# Fitting a nanobody to a MoaB/Mog domain

How does a binder grip a surface where greasy side chains lie among charged and polar ones? This site, on a MoaB/Mog domain-containing protein from Chloroflexota, mixes leucines and valines with lysines, carboxylates and hydroxyls. A nanobody must cover the hydrocarbon without stranding polar groups that lose their water.

Target: MKYIVITVSDTSSFDAKKDLSGPEIIKFMGKENILLGKEIISDDVDKIISTFNKWLLVEDLDLILTTGGTGIGPRDVTPEATKKVIDYEIPGIPELMRVKNYLNTDYVSLSRAVAGVKSEKLIINLPGSIKAVQENLKIIYPLLKHAIELINGNTKH

Starting nanobody: EVQLLESGGGLVQPGGSLRLSCAASGRTGSISAMGWFRQAPGKGREFVATINWSSGSTYYGDSVKGRFTISRDNSKNTAYLQMNSLRAEDTAVYYCAALLKSKKGGTRTTKNKYWGQGTQVTVSS

The predicted pose of the binder on its target:
């Protein structure tokens, strides 16, 4: 899969060394996937939307992974920005993440993560911590290749 | 269902300026963003700039930040790229692109990304 990573964090936008979750996503995705770019941006809805619009125009991109801004805090706006750009949601993806993590912590009920599709590209919001990134990627990763095939019109099983 | 027409390309000396225009026609009421990409001979397509249609928020590629300015006129459905302090490295075909809004309860089958045919910019002494 060809993918990008967007870290949404006010702290990391001022100091890239503070972005620990973006590098963890890249480590998990490994050599079998192709990183086309990475972004570190502030928790600003217009900045997130503009960054999505940039990458949504790239033809040879399958997947956009965001990390951060999915909680209930006043600066958490990644789900709102994502909903403004996608054509439709895939509610089962964030539901699966919450269900599979519920045995570990009740705090997954506070996640507002969104997954959806725009311009034949899959967009998935991930939480901002290293541990949450690792756990959620393990859960969703087996689905990603097939989801991208379906989005591109390959419906054969 | 949306057509994009670029204009304003040409030959210019180093340090000169050009202004590109991209006029959208057809079902333009759903434009959410417009942008510019460029392709130099033997290279891949490079991001230049994008503008959010409603807010006017802009994003620039590192190679053009501070020299190029994207703007829009919502009443004319037109995006502009002001290119100042032009360099030989800016020589490319410049493509306009548009993204359309997602409809509430909308259909998955609607094409939502459109490209122009391109306009040549040549920076040469």
């Amino acid at each position: 899969m060809k993918y990008i990573v967007i870290t949404v964090s006010d702290t990391s936008s001022f100091d890239a060394k503070k972005d620990l979750s973006g590098p963890e996503i890249i480590k998990f995705m490994g050599k079998e996937n192709i990183l086309l770019g990475k972004e570190i941006i502030s928790d600003d809805v217009d900045k997130i939307i503009s960054t999505f619009n940039k990458w949504l125009l790239v033809e040879d991109l399958d997947l956009i992974l965001t990390t951060g801004g999915t909680g209930i805090g006043p600066r958490d706006v990644t789900p709102e920005a994502t909903k403004k750009v996608i054509d439709y949601e895939i509610p089962g993806i964030p539901e699966l993440m919450r269900v599979k993590n519920y045995l570990n912590t009740d705090y997954v009920s506070l996640s507002r993560a969104v997954a959806g599709v725009k311009s034949e590209k899959l967009i998935i919001n991930l939480p901002g911590s290293i541990k949450a990134v690792q756990e959620n990627l393990k859960i969703i990763y087996p689905l990603l290749k097939h989801a991208i095939e379906l989005i591109n019109g390959n419906t054969k099983h | 269902e949306v057509q994009l027409l670029e204009s304003g390309g040409g030959l210019v000396q180093p340090g000169g300026s050009l202004r590109l225009s991209c006029a959208a026609s057809g079902r333009t009421g759903s434009i959410s963003a417009m942008g510019w990409f460029r392709q130099a001979p033997g290279k891949g397509r490079e991001f230049v700039a994008t503008i959010n249609w409603s807010s006017g928020s802009t994003y620039y590629g590192d190679s053009v930040k501070g020299r190029f300015t994207i703007s829009r006129d919502n009443s004319k459905n037109t995006a502009y790229l002001q290119m100042n302090s032009l360099r030989a490295e800016d020589t490319a075909v410049y493509y306009c692109a548009a993204l359309l809004k997602s409809k509430k309860g909308g259909t998955r089958t609607t094409k939502n990304k459109y490209w122009g045919q391109g306009t040549q910019v040549t920076v040469s002494s």

All structures and effects on binding here come from computation, not experiment. Numbering is sequential along each chain, rather than by an antibody scheme. Every change is made in the nanobody, and each variant is compared with its parent, the best design so far.

## 1. Tyr59Phe and Leu99Ile

The binder's CDR2 Tyr59 hydrogen-bonds to target Glu39 and packs against Ser50, Thr51 and Lys54. Its CDR3 Leu99 rests on target Asn53, Leu56 and Leu57. What follows from removing the hydroxyl and moving the leucine's branch?

Prediction: The modelled interaction gets weaker, with no reliable pose, so the starting design stays. The lost hydrogen bond may matter, but either change could be responsible.

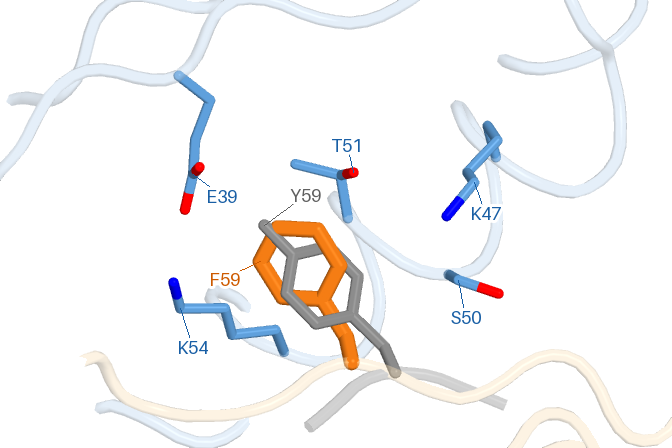
Tyr59Phe near target Glu39, Ser50, Thr51 and Lys54, with the old side chain gray, the new one orange and target residues blue. These views use one predicted model apiece and draw its polar contacts as dashes; the text goes by what most predictions agree on, which may be fewer bonds.

## 2. Ser57Tyr

In CDR2, Ser57 only grazes target Asp46 and Ser50. What does an aromatic ring do here?

Prediction: Predicted affinity rises, and this variant becomes the parent. Tyr57 packs against target Asp46, Lys47 and Ser50, probably covering surface that serine leaves exposed. Binder Asn52 also gains hydrogen bonds to target Ser50, although Tyr59 loses its bond to Glu39.

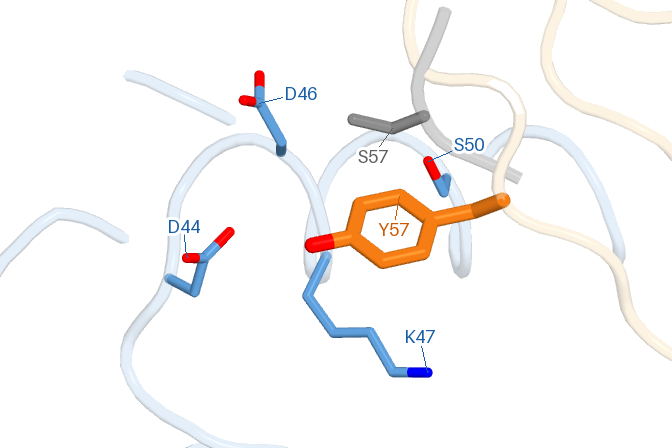
Ser57Tyr beside target Asp46, Lys47 and Ser50.

## 3. Ala98Asn and Asn112Arg

Within CDR3, Ala98 brushes target Leu57, while Asn112 hydrogen-bonds to target Asp87 and Ser119 and packs against Lys118. How do two larger polar residues fare?

Prediction: Predicted binding is far weaker, and the parent stays. No dependable pose emerges. Arginine might crowd or repel target Lys118, or asparagine might fit poorly beside Leu57; the two effects cannot be separated.

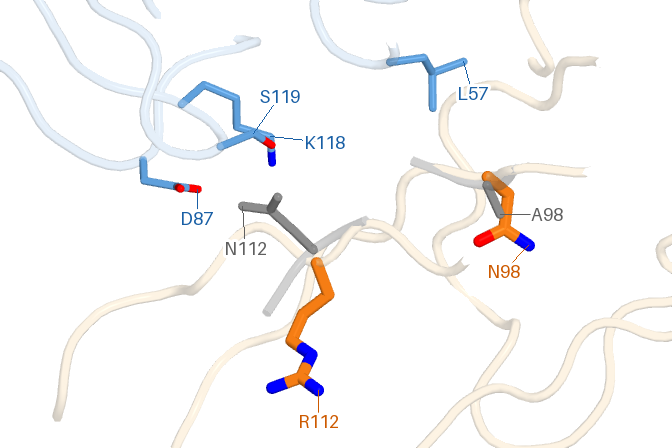
Ala98Asn and Asn112Arg laid onto the parent's pose, near target Leu57, Asp87, Lys118 and Ser119.

## 4. Ser102Pro and Asn112Ser

CDR3 Ser102 hydrogen-bonds to target Asp87, Lys118 and the backbone of Val85 and Ile86. Asn112 still engages target Asp87, Lys118 and Ser119. What happens with proline at one position and serine at the other?

Prediction: Predicted affinity increases, and both changes carry forward. Pro102 packs against target Lys84, Val85 and Ile86, while Ser112 keeps only the bond to Ser119. Nonpolar packing and a stiffer loop may outweigh the lost hydrogen bonds, though neither change can be credited alone.

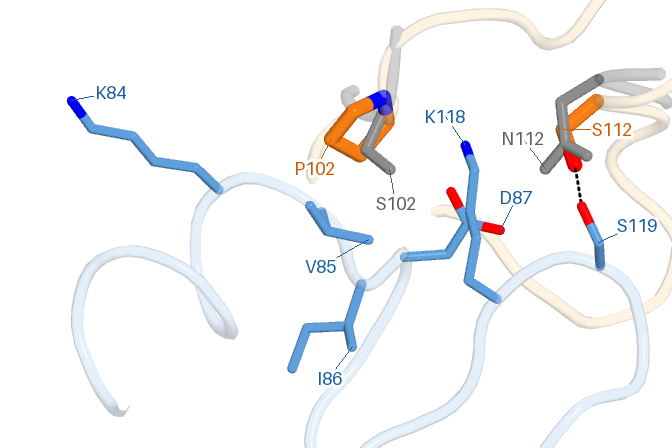
Ser102Pro and Asn112Ser with target Lys84, Val85, Ile86, Asp87 and Ser119.

## 5. Leu99Ile

Binder Leu99 now touches target Lys118 as well as Asn53, Leu56 and Leu57. What does its isomer do alone?

Prediction: Predicted binding is essentially unchanged, so leucine stays. Ile99 keeps only Asn53 and Leu57, while binder Tyr59 regains its bond to target Glu39. This tolerance casts suspicion on Tyr59Phe in the first variant, although that had a different parent.

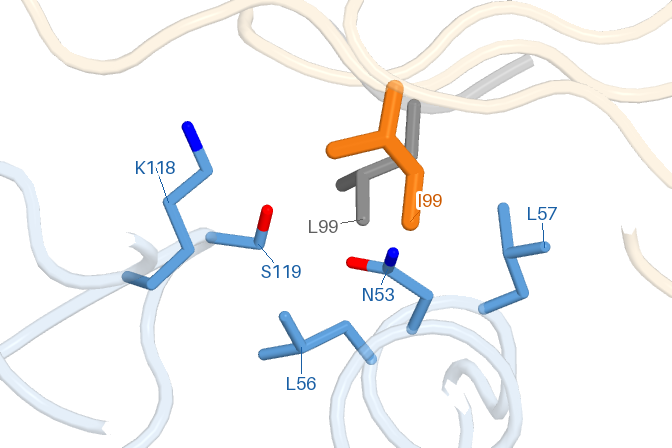
Leu99Ile among target Asn53, Leu56, Leu57 and Lys118.

## 6. Tyr59His

In the parent, Tyr59 packs against target Ser50 and Lys54 and hydrogen-bonds to Thr51. How does a smaller, nitrogen-containing ring compare?

Prediction: The modelled interaction gets stronger, and His59 joins the parent. It packs against all three residues and hydrogen-bonds to Ser50. A compact ring with its own donor and acceptor plausibly suits these short, hydroxyl-bearing neighbors.

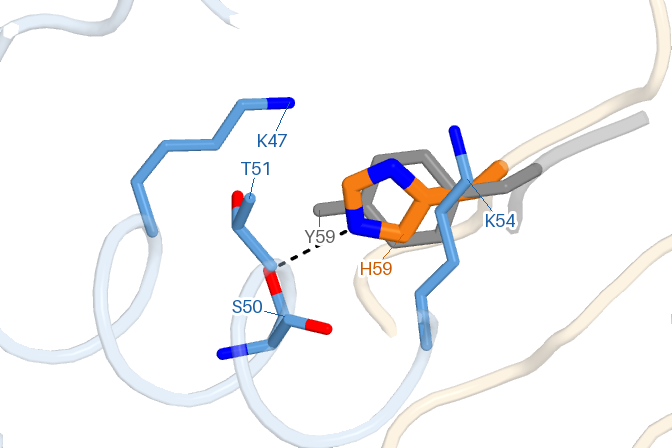
Tyr59His against target Ser50, Thr51 and Lys54.

## 7. Thr50Tyr and Asn52Thr

The binder's Thr50, in CDR2, leans on target Lys54. Its Asn52 packs against target Ser50 and hydrogen-bonds to Asn53. What comes of enlarging the first and shortening the second?

Prediction: Predicted affinity falls sharply, and both changes are dropped. The model finds no trustworthy pose. Tyrosine may be too bulky against the target helix, but this pair alone cannot show that.

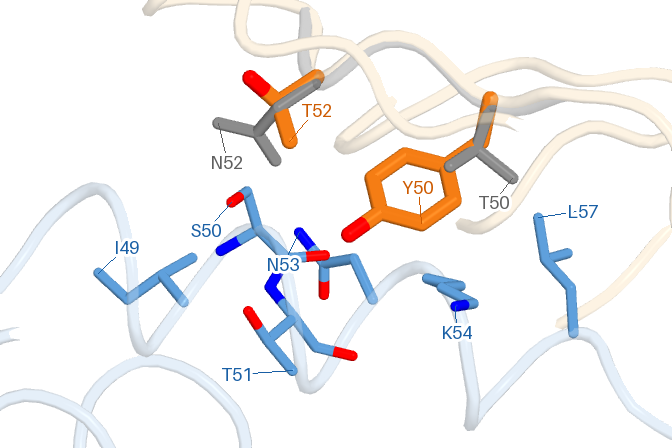
Thr50Tyr and Asn52Thr laid onto the parent's pose, facing target Ser50, Asn53, Lys54 and Leu57.

## 8. Lys101Gly

CDR3 Lys101 makes only glancing contact with target Lys118. Does deleting its side chain matter?

Prediction: Predicted affinity holds about level, and the parent is kept. Gly101 is just as marginal a contact, suggesting that the lysine neither grips nor repels the target much.

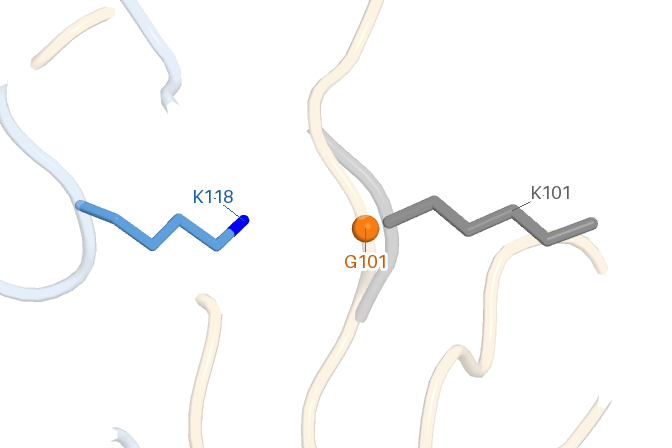
Lys101Gly near target Lys118.

## 9. Ser32Ala

In CDR1, Ser32 scarcely reaches target Asn53. What is its hydroxyl worth?

Prediction: Predicted binding is much the same, so serine remains. Ala32 likewise only skims Asn53, and the hydroxyl appears to contribute little.

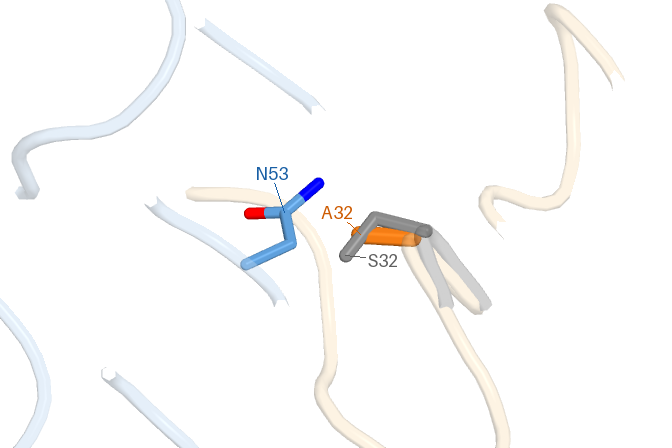
Ser32Ala near target Asn53.

## 10. Leu99Tyr

Binder Leu99 sits among target Asn53, Leu56, Leu57 and Lys118. How does tyrosine fare in that space?

Prediction: Predicted binding is greatly reduced, and Leu99 is retained. No convincing pose is found. Since isoleucine is tolerated, the likely trouble is a long, rigid, polar-tipped side chain in a space suited to a medium aliphatic one.

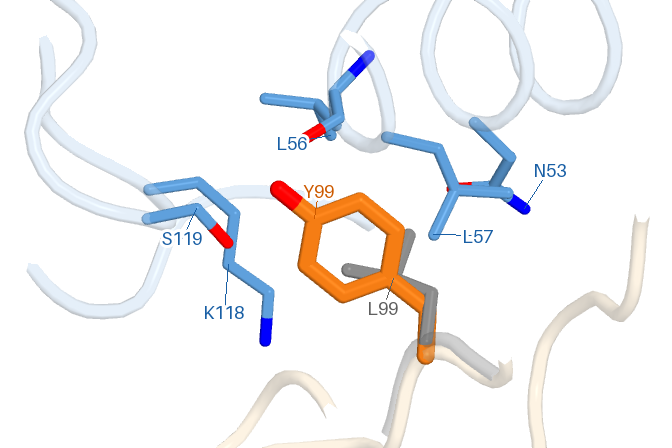
Leu99Tyr laid onto the parent's pose, among target Asn53, Leu56, Leu57 and Lys118.

## 11. Ser32Leu

Binder Ser32 still has just its faint contact with target Asn53. What does a longer, nonpolar side chain do?

Prediction: Predicted affinity decreases, leaving the parent in place. Leu32 merely grazes target Asn53 and Lys118, and binder Pro102 loses its packing on Val85. The added bulk may nudge CDR3 without earning a useful contact.

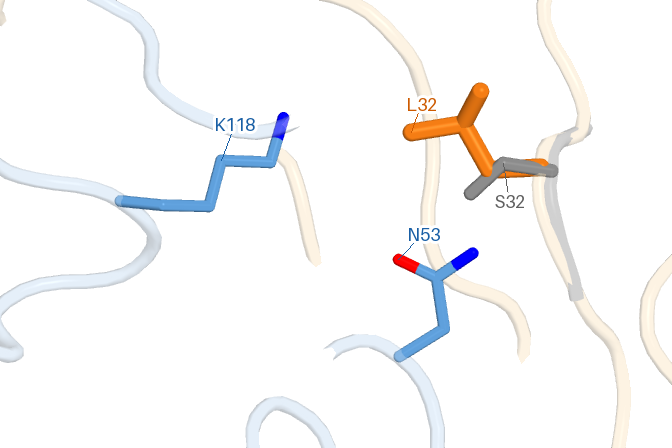
Ser32Leu near target Asn53 and Lys118.

## 12. Ala33Tyr

CDR1 Ala33 packs directly on target Asn53. What happens when its methyl group grows into a phenolic side chain?

Prediction: The modelled interaction gets much weaker, and alanine stays. The pose is too uncertain to read, but a methyl group already reaches the helix, so a ring probably has no room.

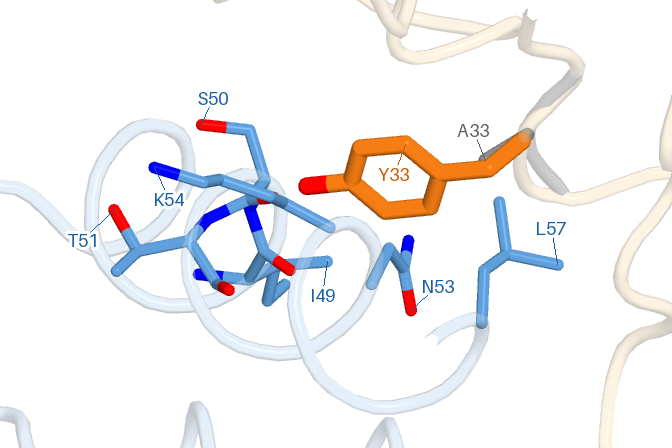
Ala33Tyr laid onto the parent's pose, facing target Ser50, Asn53, Lys54 and Leu57.

## 13. His59Met

Binder His59 hydrogen-bonds to target Ser50 and packs against Ser50, Thr51 and Lys54. How does a flexible thioether compare?

Prediction: Predicted binding is weaker, so histidine is kept. Met59 touches the same three residues without the hydrogen bond, and binder Tyr57 slips off target Asp46. Alongside the tyrosine and phenylalanine results, this suggests that position 59 benefits from a hydrogen-bonding ring.

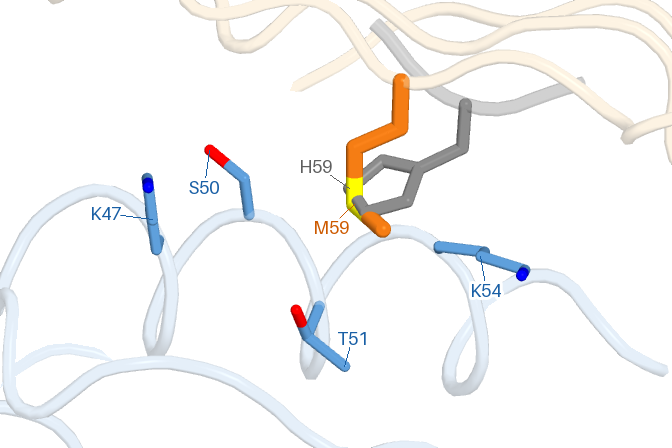
His59Met against target Ser50, Thr51 and Lys54.

## 14. Asn52Thr

Binder Asn52 packs against target Ser50 and hydrogen-bonds to Asn53. What does threonine do when it is the only change?

Prediction: Predicted affinity hardly moves, and the parent stands. Thr52 reproduces both contacts. That points to Thr50Tyr as the main cause of the predicted loss in variant 7.

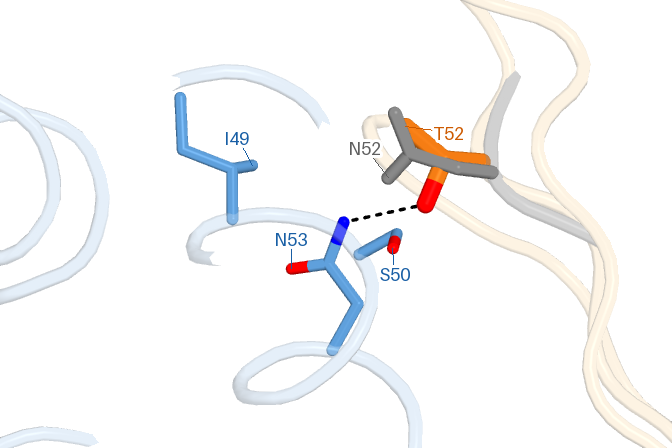
Asn52Thr beside target Ser50 and Asn53.

## 15. Thr50Ile and Tyr57Asn

The binder's Thr50 rests on target Lys54, and its Tyr57 covers target Asp46, Lys47 and Ser50. What results from a greasier residue at 50 and a smaller one at 57?

Prediction: Predicted affinity falls steeply, and neither change is adopted. Ile50 packs against target Asn53, Lys54 and Leu57, but Asn57 hardly reaches the tyrosine's former partners. Losing the ring is a plausible cause, consistent with variant 2, though isoleucine may also crowd the helix.

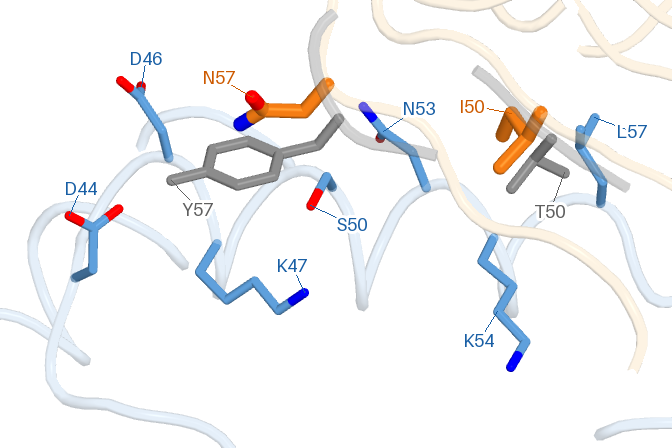
Thr50Ile and Tyr57Asn along target Asp46, Lys47, Ser50, Asn53, Lys54 and Leu57.

## What this target asks of a binder

The best design is variant 6, carrying Ser57Tyr, Tyr59His, Ser102Pro and Asn112Ser. Its predicted binding is far stronger than the starting nanobody's, and its interface is modelled with confidence.

Final nanobody: EVQLLESGGGLVQPGGSLRLSCAASGRTGSISAMGWFRQAPGKGREFVATINWSSGYTHYGDSVKGRFTISRDNSKNTAYLQMNSLRAEDTAVYYCAALLKPKKGGTRTTKSKYWGQGTQVTVSS

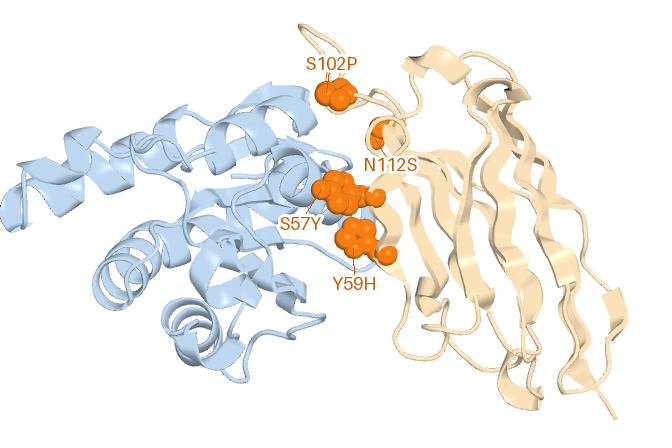
The final complex, with the target pale blue, the binder pale orange and side chains that differ from the start as orange spheres.

Along the target helix from Asp46 to Leu57, the predictions favor a broad aromatic residue at binder position 57, a compact hydrogen-bonding ring at 59, and leucine or isoleucine at 99. They favor small residues at 33 and probably 50, while 52 accepts asparagine or threonine. Beside target Val85 and Ser119, they favor the binder's Pro102 and Ser112 as a pair.

Other binder contacts go untested: framework Phe37 on target Leu57 and Val58, Phe47 on Lys54 and Trp115 on Glu59, along with the Leu100 backbone bond to Lys118 and Arg108 on Tyr88.

The predictions discourage tyrosine at binder positions 33, 99 and probably 50, leucine at 32, methionine at 59, and the Asn98 and Arg112 combination. Trimming 32 or 101 brings no predicted gain. Added bulk is favored where a short side chain leaves reachable surface uncovered, as at 57, and disfavored where the binder already fits closely.